# Design review of a nanobody against Sigma-70 region 4 type 2

A phenylalanine on a loop, flanked by acidic residues and close to a hydrophobic helical surface, marks this site on Sigma-70 region 4 type 2 from Haliscomenobacter hydrossis. All structures and binding effects here are computed and would need confirming by experiment.

Target: MINHFRRGKAQPQSDDLSLASELPGEAFDPATQQMVEYVQELIKTSLSEEDQLIMRLRAIEDYTYQEIADIMGMPIDTVSTRIHRARRILRNKI

Starting nanobody: QVQLQESGGGLVQPGGSLRLSCAASGRTNDFLIMSWFRQAPGKEREFVAVASWIVNKTFYADSVQGRFTVSRDDAKNTVYLQMNSLKPEDTAVYYCAIPSVYSPGGRYPYWGQGTQVTVSA

The predicted pose of the binder on its target:
Amino acid sequence: MINHFRRGKAQPQSDDLSLASELPGEAFDPATQQMVEYVQELIKTSLSEEDQLIMRLRAIEDYTYQEIADIMGMPIDTVSTRIHRARRILRNKI
Amino acid sequence: QVQLQESGGGLVQPGGSLRLSCAASGRTNDFLIMSWFRQAPGKEREFVAVASWIVNKTFYADSVQGRFTVSRDDAKNTVYLQMNSLKPEDTAVYYCAIPSVYSPGGRYPYWGQGTQVTVSA
């Protein structure tokens, strides 16, 4: 389970209670859903489980490097190095 | 927290071109997917394009395929939508958005404020 310790994520869609936005059932359009699946699969097959968590915390949950360091129990420089390396690994798979 | 701001909209004649920008600020280095949407008056918001630089792919709605192109400038944290051969039916407010990869369903936690594109003679 991804931990959400931060409040303040914007909820840009503010339609009435009859919105198609069912929690959790709102679907992406087909093209976006396919793109999301490609990105998820690349992450899963290219990175260690620990690096997947680091990237998830940084890229999706907007945690700072210091916050990730605190969550993961590692030095901030290690977080920075792993993120940089993970990005390089993913770019090379293209 | 990521914040998105669209710009580059305006009035253009049919057959003309515009380039929209989506400038990202905040923790921008790590988002992986960017989507473009548009909403014409009295219509539902509709998908235009989605791109991801990490998987080097872009998909377009059928209505814009071949006329619109997404590109990116990493140094400026900016994504572009080049719109060519514009038609009156392209008239809309254009939005950029970042889809959630880990939420079930089609949630977009980050949206820009929109930029108006008007195509008329």

Numbering is sequential along each chain, not by an antibody scheme. Initially, the binder's CDR1 and CDR2 cover target M35, Y38 and V39, while CDR3 reaches target F28, T32 and I60. Each round modifies the best design so far, and substitutions carry forward only where stated.

Round 1. In this binder, S52M+S100T is predicted to reduce binding. In CDR2, M52 reaches beyond target M35 to Y38 and I94, while T100 in CDR3 stays peripheral. The binder shifts and several neighboring CDR2 contacts break, suggesting that methionine crowds the loop.

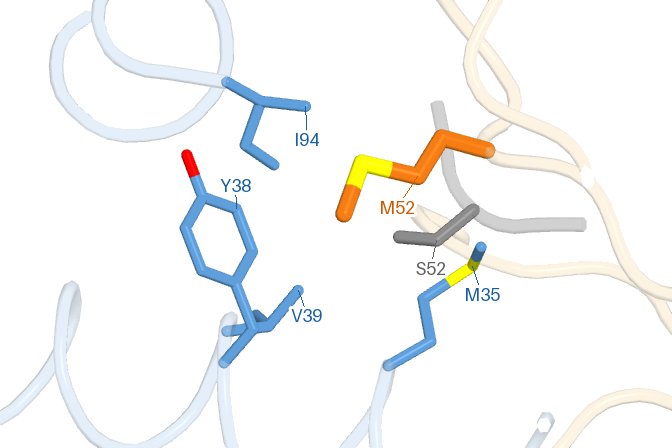
S52M beside target M35, Y38 and I94, with the old side chain gray, the new one orange and target residues blue. Throughout, dashed lines are the polar contacts of just the one model drawn; the description keeps to bonds found in a majority of the models.

Round 2. What is modeled here is N29W+V55I, and it appears to leave binding unaffected. The CDR1 tryptophan finds no stable partner. In CDR2, I55 keeps target Y38 and trades V39 for I94, plausibly an even hydrophobic exchange.

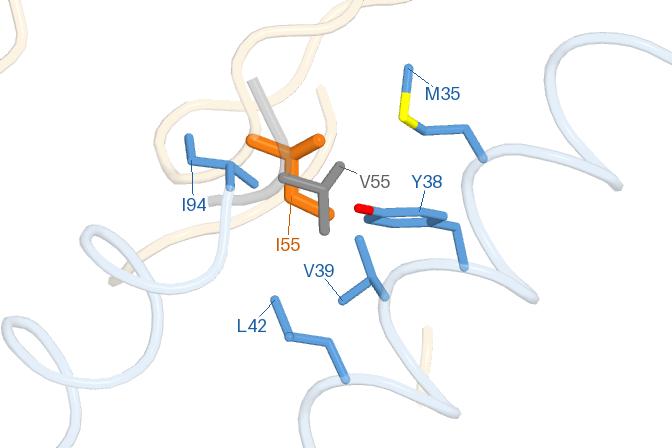
V55I with target Y38, V39 and I94.

Round 3. L32V+K57V is computed to be neutral for binding. The smaller V32 in CDR1 still meets target V39, while V57 in CDR2 keeps target M35 but gives up Y38.

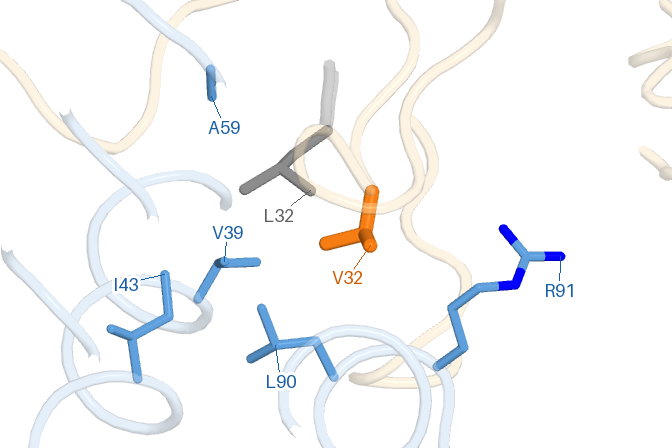
L32V near target V39, I43 and L90.

Round 4. Carrying T58V+P104S+G106N, the binder improves in predicted binding, and all three are kept. V58 in CDR2 only grazes target M35, and neither new CDR3 residue holds a contact. The benefit may be indirect: binder R107 now lies against target E26 and F28 and hydrogen-bonds to the E26 backbone.

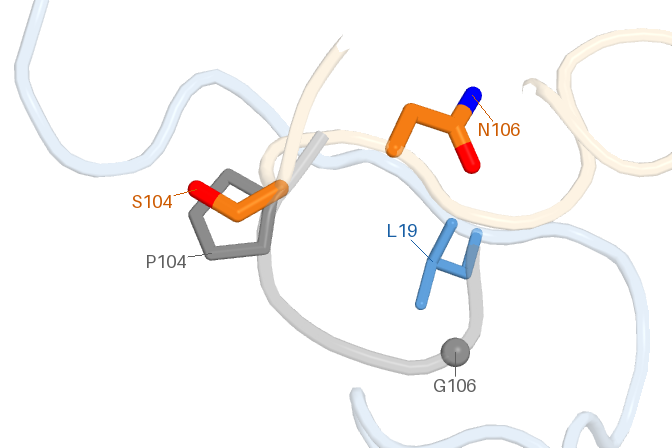
G106N and P104S with target L19, the old binder overlaid on the new pose.

Round 5. The prediction for F59M+Y102L+R107V is a setback. Binder position 59 in CDR2 loses target Y38, and position 102 in CDR3 loses target A59. V107 gives up the arginine's hydrogen bond and packing at the target loop. Any of these smaller side chains could be responsible.

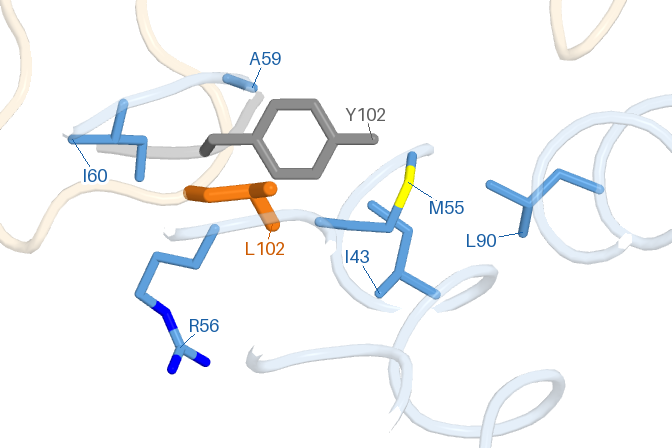
Y102L among target I43, M55, R56, A59 and I60.

Round 6. The S35K+F59Y variant shows unchanged binding in the model. K35 in CDR1 forms a salt bridge with target D29, but Y59 loses target Y38 and binder R107 releases the target loop. Gains and losses may cancel.

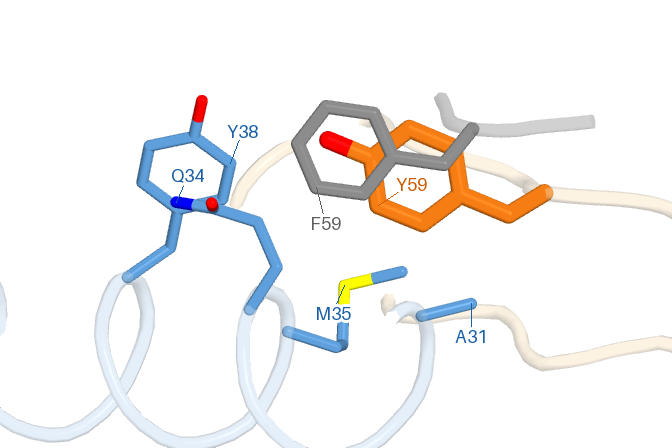
F59Y with target A31, Q34, M35 and Y38.

Round 7. P99A+G105S boosts predicted binding, and both CDR3 substitutions carry forward. A99 keeps target F28 but leaves T32, and S105 has no lasting contact. The binder resettles, bringing its F31 onto target I43, M55 and A59 and moving its R27 away from the like-charged target R58. Removing proline may permit this movement, though neither change is tested alone.

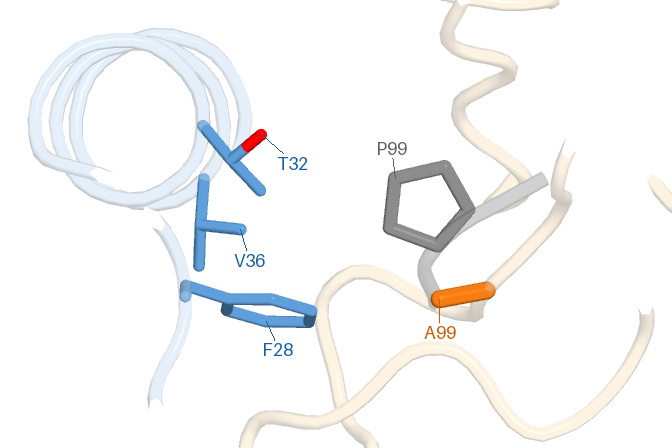
P99A beside target F28, T32 and V36.

Round 8. Modeled next is S35R+A99Y, which appears to impair binding. R35 forms salt bridges with target E26 and D29, and Y99 adds target L23. However, the binder moves, its V101 losing target V36 and its Y102 losing target Q40 and I43. The added bulk may pry CDR3 off the helix.

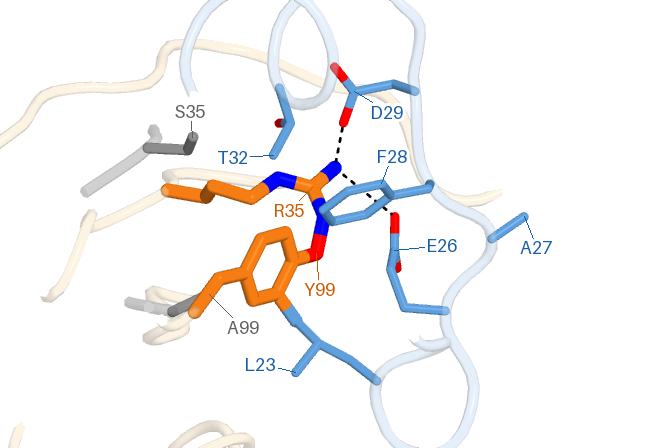
S35R and A99Y with target L23, E26, F28 and D29.

Round 9. S35I+S52R+V55A is predicted to be strongly unfavorable. I35 meets target T32, and R52 hydrogen-bonds to the target backbone at L90 and K93. A55, though, surrenders the valine's packing against target Y38, V39 and L42. That lost hydrophobic cover and a shifted pose probably outweigh the gains.

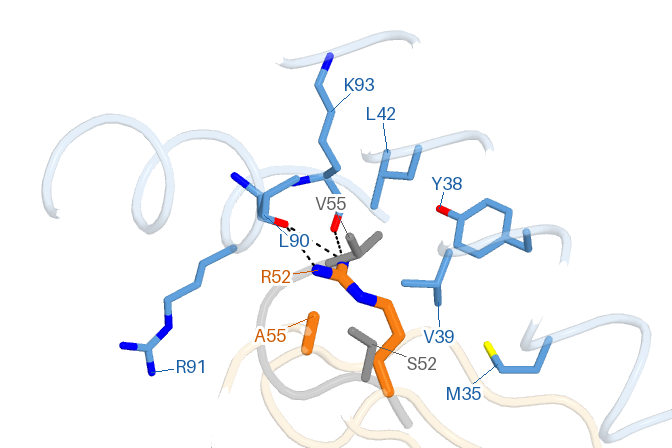
S52R and V55A with target Y38, V39, L42, L90 and K93.

Round 10. With I54V+V101I+S105T, expected binding is level with the best design so far. V54 in CDR2 keeps target L90 but loses R87, and T105 remains unengaged. In CDR3, I101 preserves the packing against target V36 and V39 and the backbone hydrogen bond to Q40, as suits a conservative exchange.

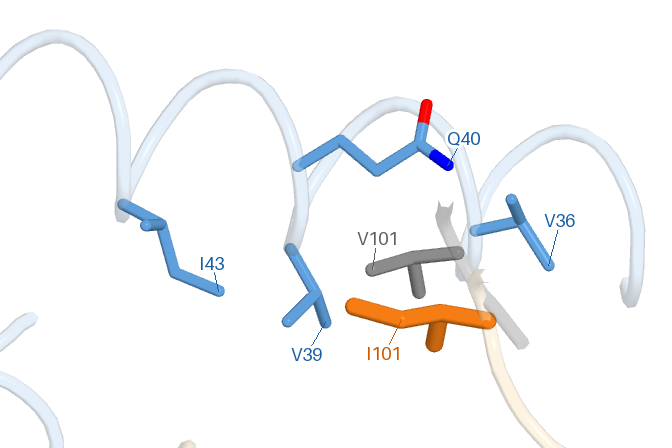
V101I against target V36, V39 and Q40.

Round 11. For I33F+F59M+N106I, the computed result is a setback. F33 in CDR1 settles against target V36, and M59 adds target A31. I106 keeps the backbone bond to target F28 but packs against A27 instead. Binder A99 also leaves F28 as the pose changes, so poorer enclosure of that ring may contribute.

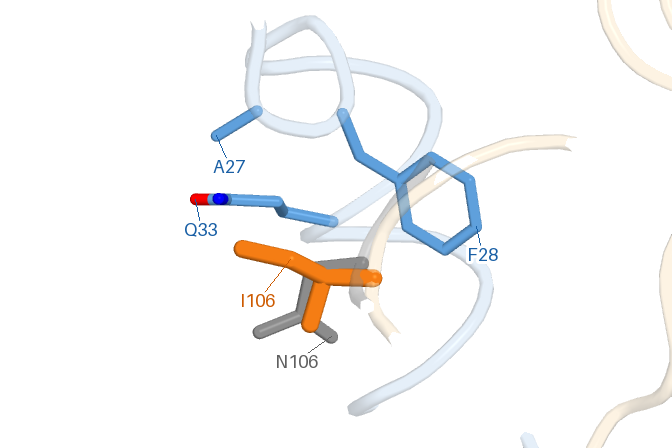
N106I near target A27, F28 and Q33.

Round 12. The F31L+F59L variant shows about the same predicted binding. L31 in CDR1 retains target I43, M55 and A59 while losing R56 and I60, and L59 still covers target Q34 and M35. Neither position seems to need an aromatic ring.

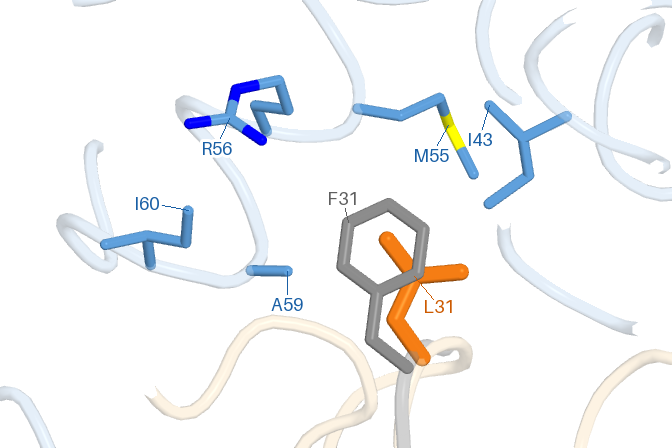
F31L among target I43, M55, R56, A59 and I60.

Round 13. In this binder, Y102P+N106G reduces modeled binding. P102 keeps target I43 and I60 but loses Q40 and R56, and G106 holds target F28 through the backbone alone. Both remove side-chain packing, and their altered backbone preferences may explain an accompanying shift in pose.

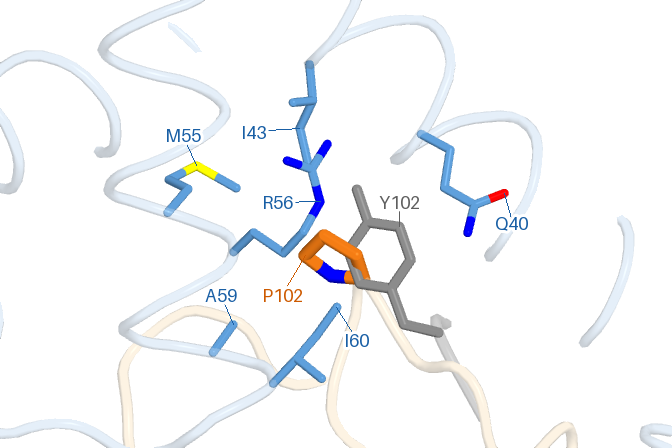
Y102P with target Q40, I43, R56 and I60.

Round 14. The model of S52I+I54M+Y102R indicates severely impaired binding. I52 gains packing against target M35 and V39, M54 loses target R87, and the binder moves. R102 abandons nearly all the tyrosine's contacts, perhaps because a positive charge suits neither the hydrophobic patch nor the adjacent target R56.

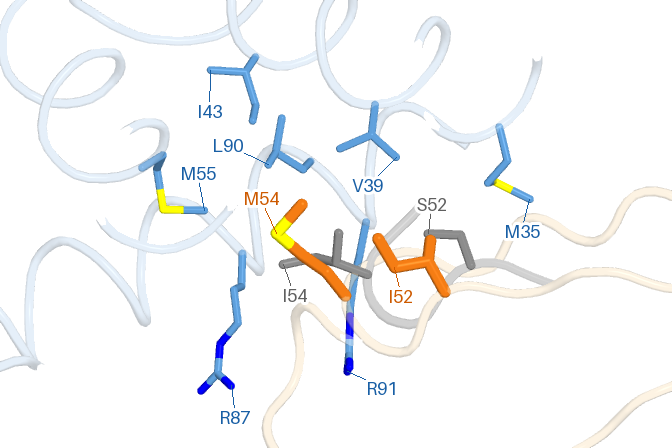
I54M and S52I with target M35, V39, R87 and L90.

Round 15. F31A+R107E is neutral for predicted binding. A31 merely brushes target M55 and A59, and E107 loses a hydrogen bond to the target L23 backbone along with packing against G25 and E26. The contacts do not explain why these losses cost so little.

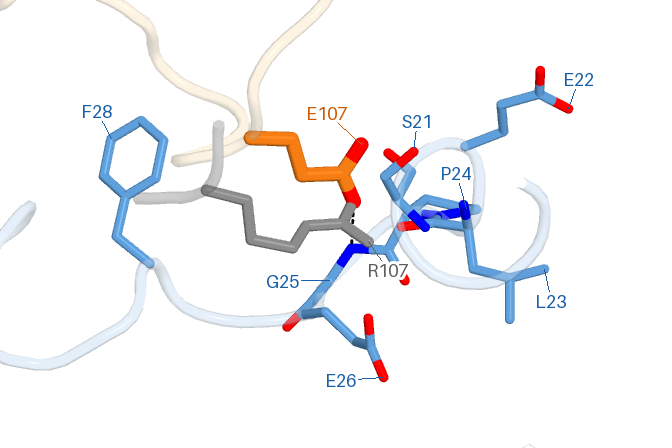
R107E beside target L23, G25, E26 and F28.

Round 16. Carrying L32S+K57T, the binder is expected to bind better, and both are retained. T57 hydrogen-bonds to target Y38, where lysine only lay against M35 and Y38. Binder position 32 has no steady partner before or after. The new bond is a plausible cause, although replacing an unused leucine may also help.

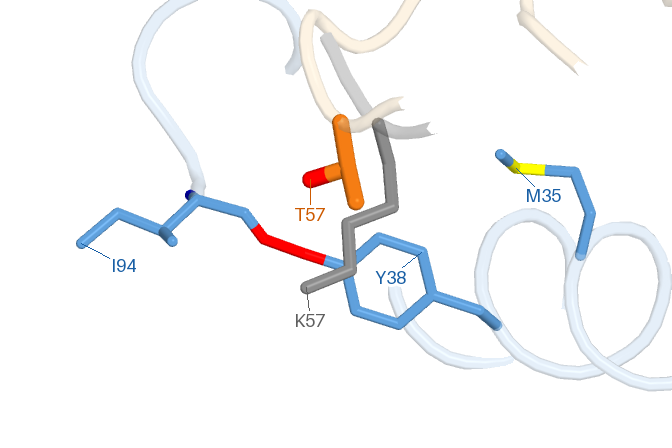
K57T with target M35, Y38 and I94.

Round 17. S35H+N106Y amounts to a predicted setback. H35 gains a hydrogen bond to target T32. Y106 still touches target F28 but loses the backbone bond to it, and binder A99 and R107 also shed loop contacts. A looser hold on that loop is a likely explanation.

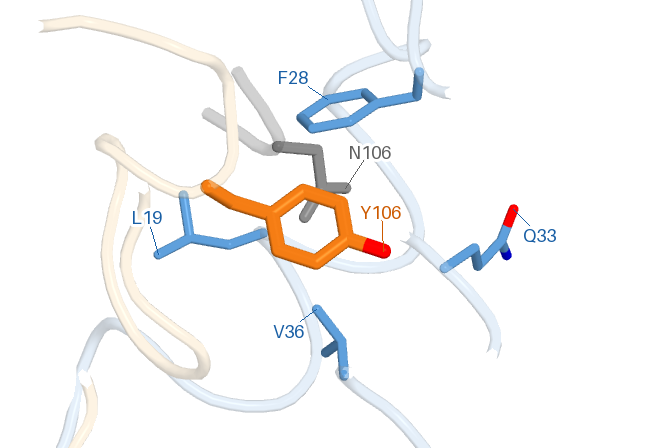
N106Y with target L19, F28, Q33 and V36, the old binder overlaid on the new pose.

Round 18. The T57G+Y108R variant shows sharply reduced binding in the model. Glycine removes the hydrogen bond to target Y38. In CDR3, R108 loses the tyrosine's packing against target F28 and T32 and its hydrogen bonds to T32 and the E26 backbone. Either loss could be costly.

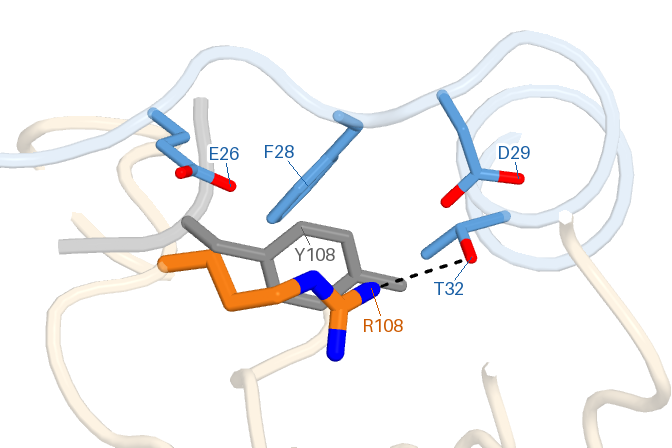
Y108R beside target E26, F28, D29 and T32.

Round 19. D30N+S104A+Y108F greatly reduces predicted binding. N30 in CDR1 loses the salt bridge to target R87, while A104 gives up only a glancing contact with target D15. F108 still covers target F28 and T32, but the hydrogen bonds to T32 and E26 disappear and the binder shifts. The missing charge and hydroxyl are both plausible causes.

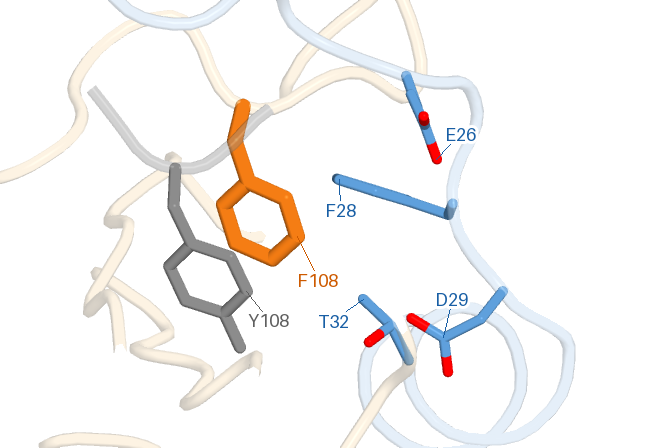
Y108F beside target E26, F28, D29 and T32.

The best design overall comes from round 16 and carries L32S+K57T+T58V+P99A+P104S+G105S+G106N. It is predicted to bind far better than the start, with moderate confidence in the modeled interface.

Final nanobody: QVQLQESGGGLVQPGGSLRLSCAASGRTNDFSIMSWFRQAPGKEREFVAVASWIVNTVFYADSVQGRFTVSRDDAKNTVYLQMNSLKPEDTAVYYCAIASVYSSSNRYPYWGQGTQVTVSA

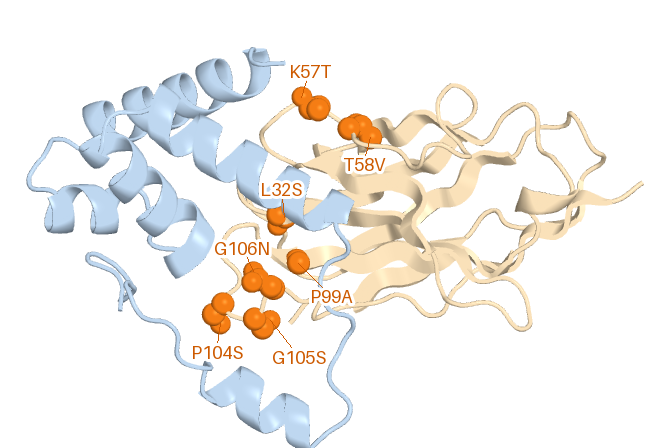
The final complex, with the target pale blue, the binder pale orange and side chains that differ from the start as orange spheres.

The predictions favor a binder that holds the target's loop and helices together, although every round combines substitutions, so individual roles are inferred. At the loop, they favor a small A99, N106 and Y108 around target F28, with the tyrosine also hydrogen-bonding to target T32. On the helices, they favor aliphatic side chains at binder positions 54, 55 and 101, and tyrosine at 102 against target I43 and I60. The preferred polar partners are binder T57 for target Y38 and an acidic residue at binder position 30 for target R87.

Binder positions 31 and 59 tolerate some variation. The changes to avoid are enlarging binder S52, trimming V55, and replacing Y102, N106 or Y108. Larger residues at binder position 35 add contacts without ever accompanying a predicted gain, so the models favor leaving it small and preserving the CDR3 contacts with target F28 and the neighboring helix.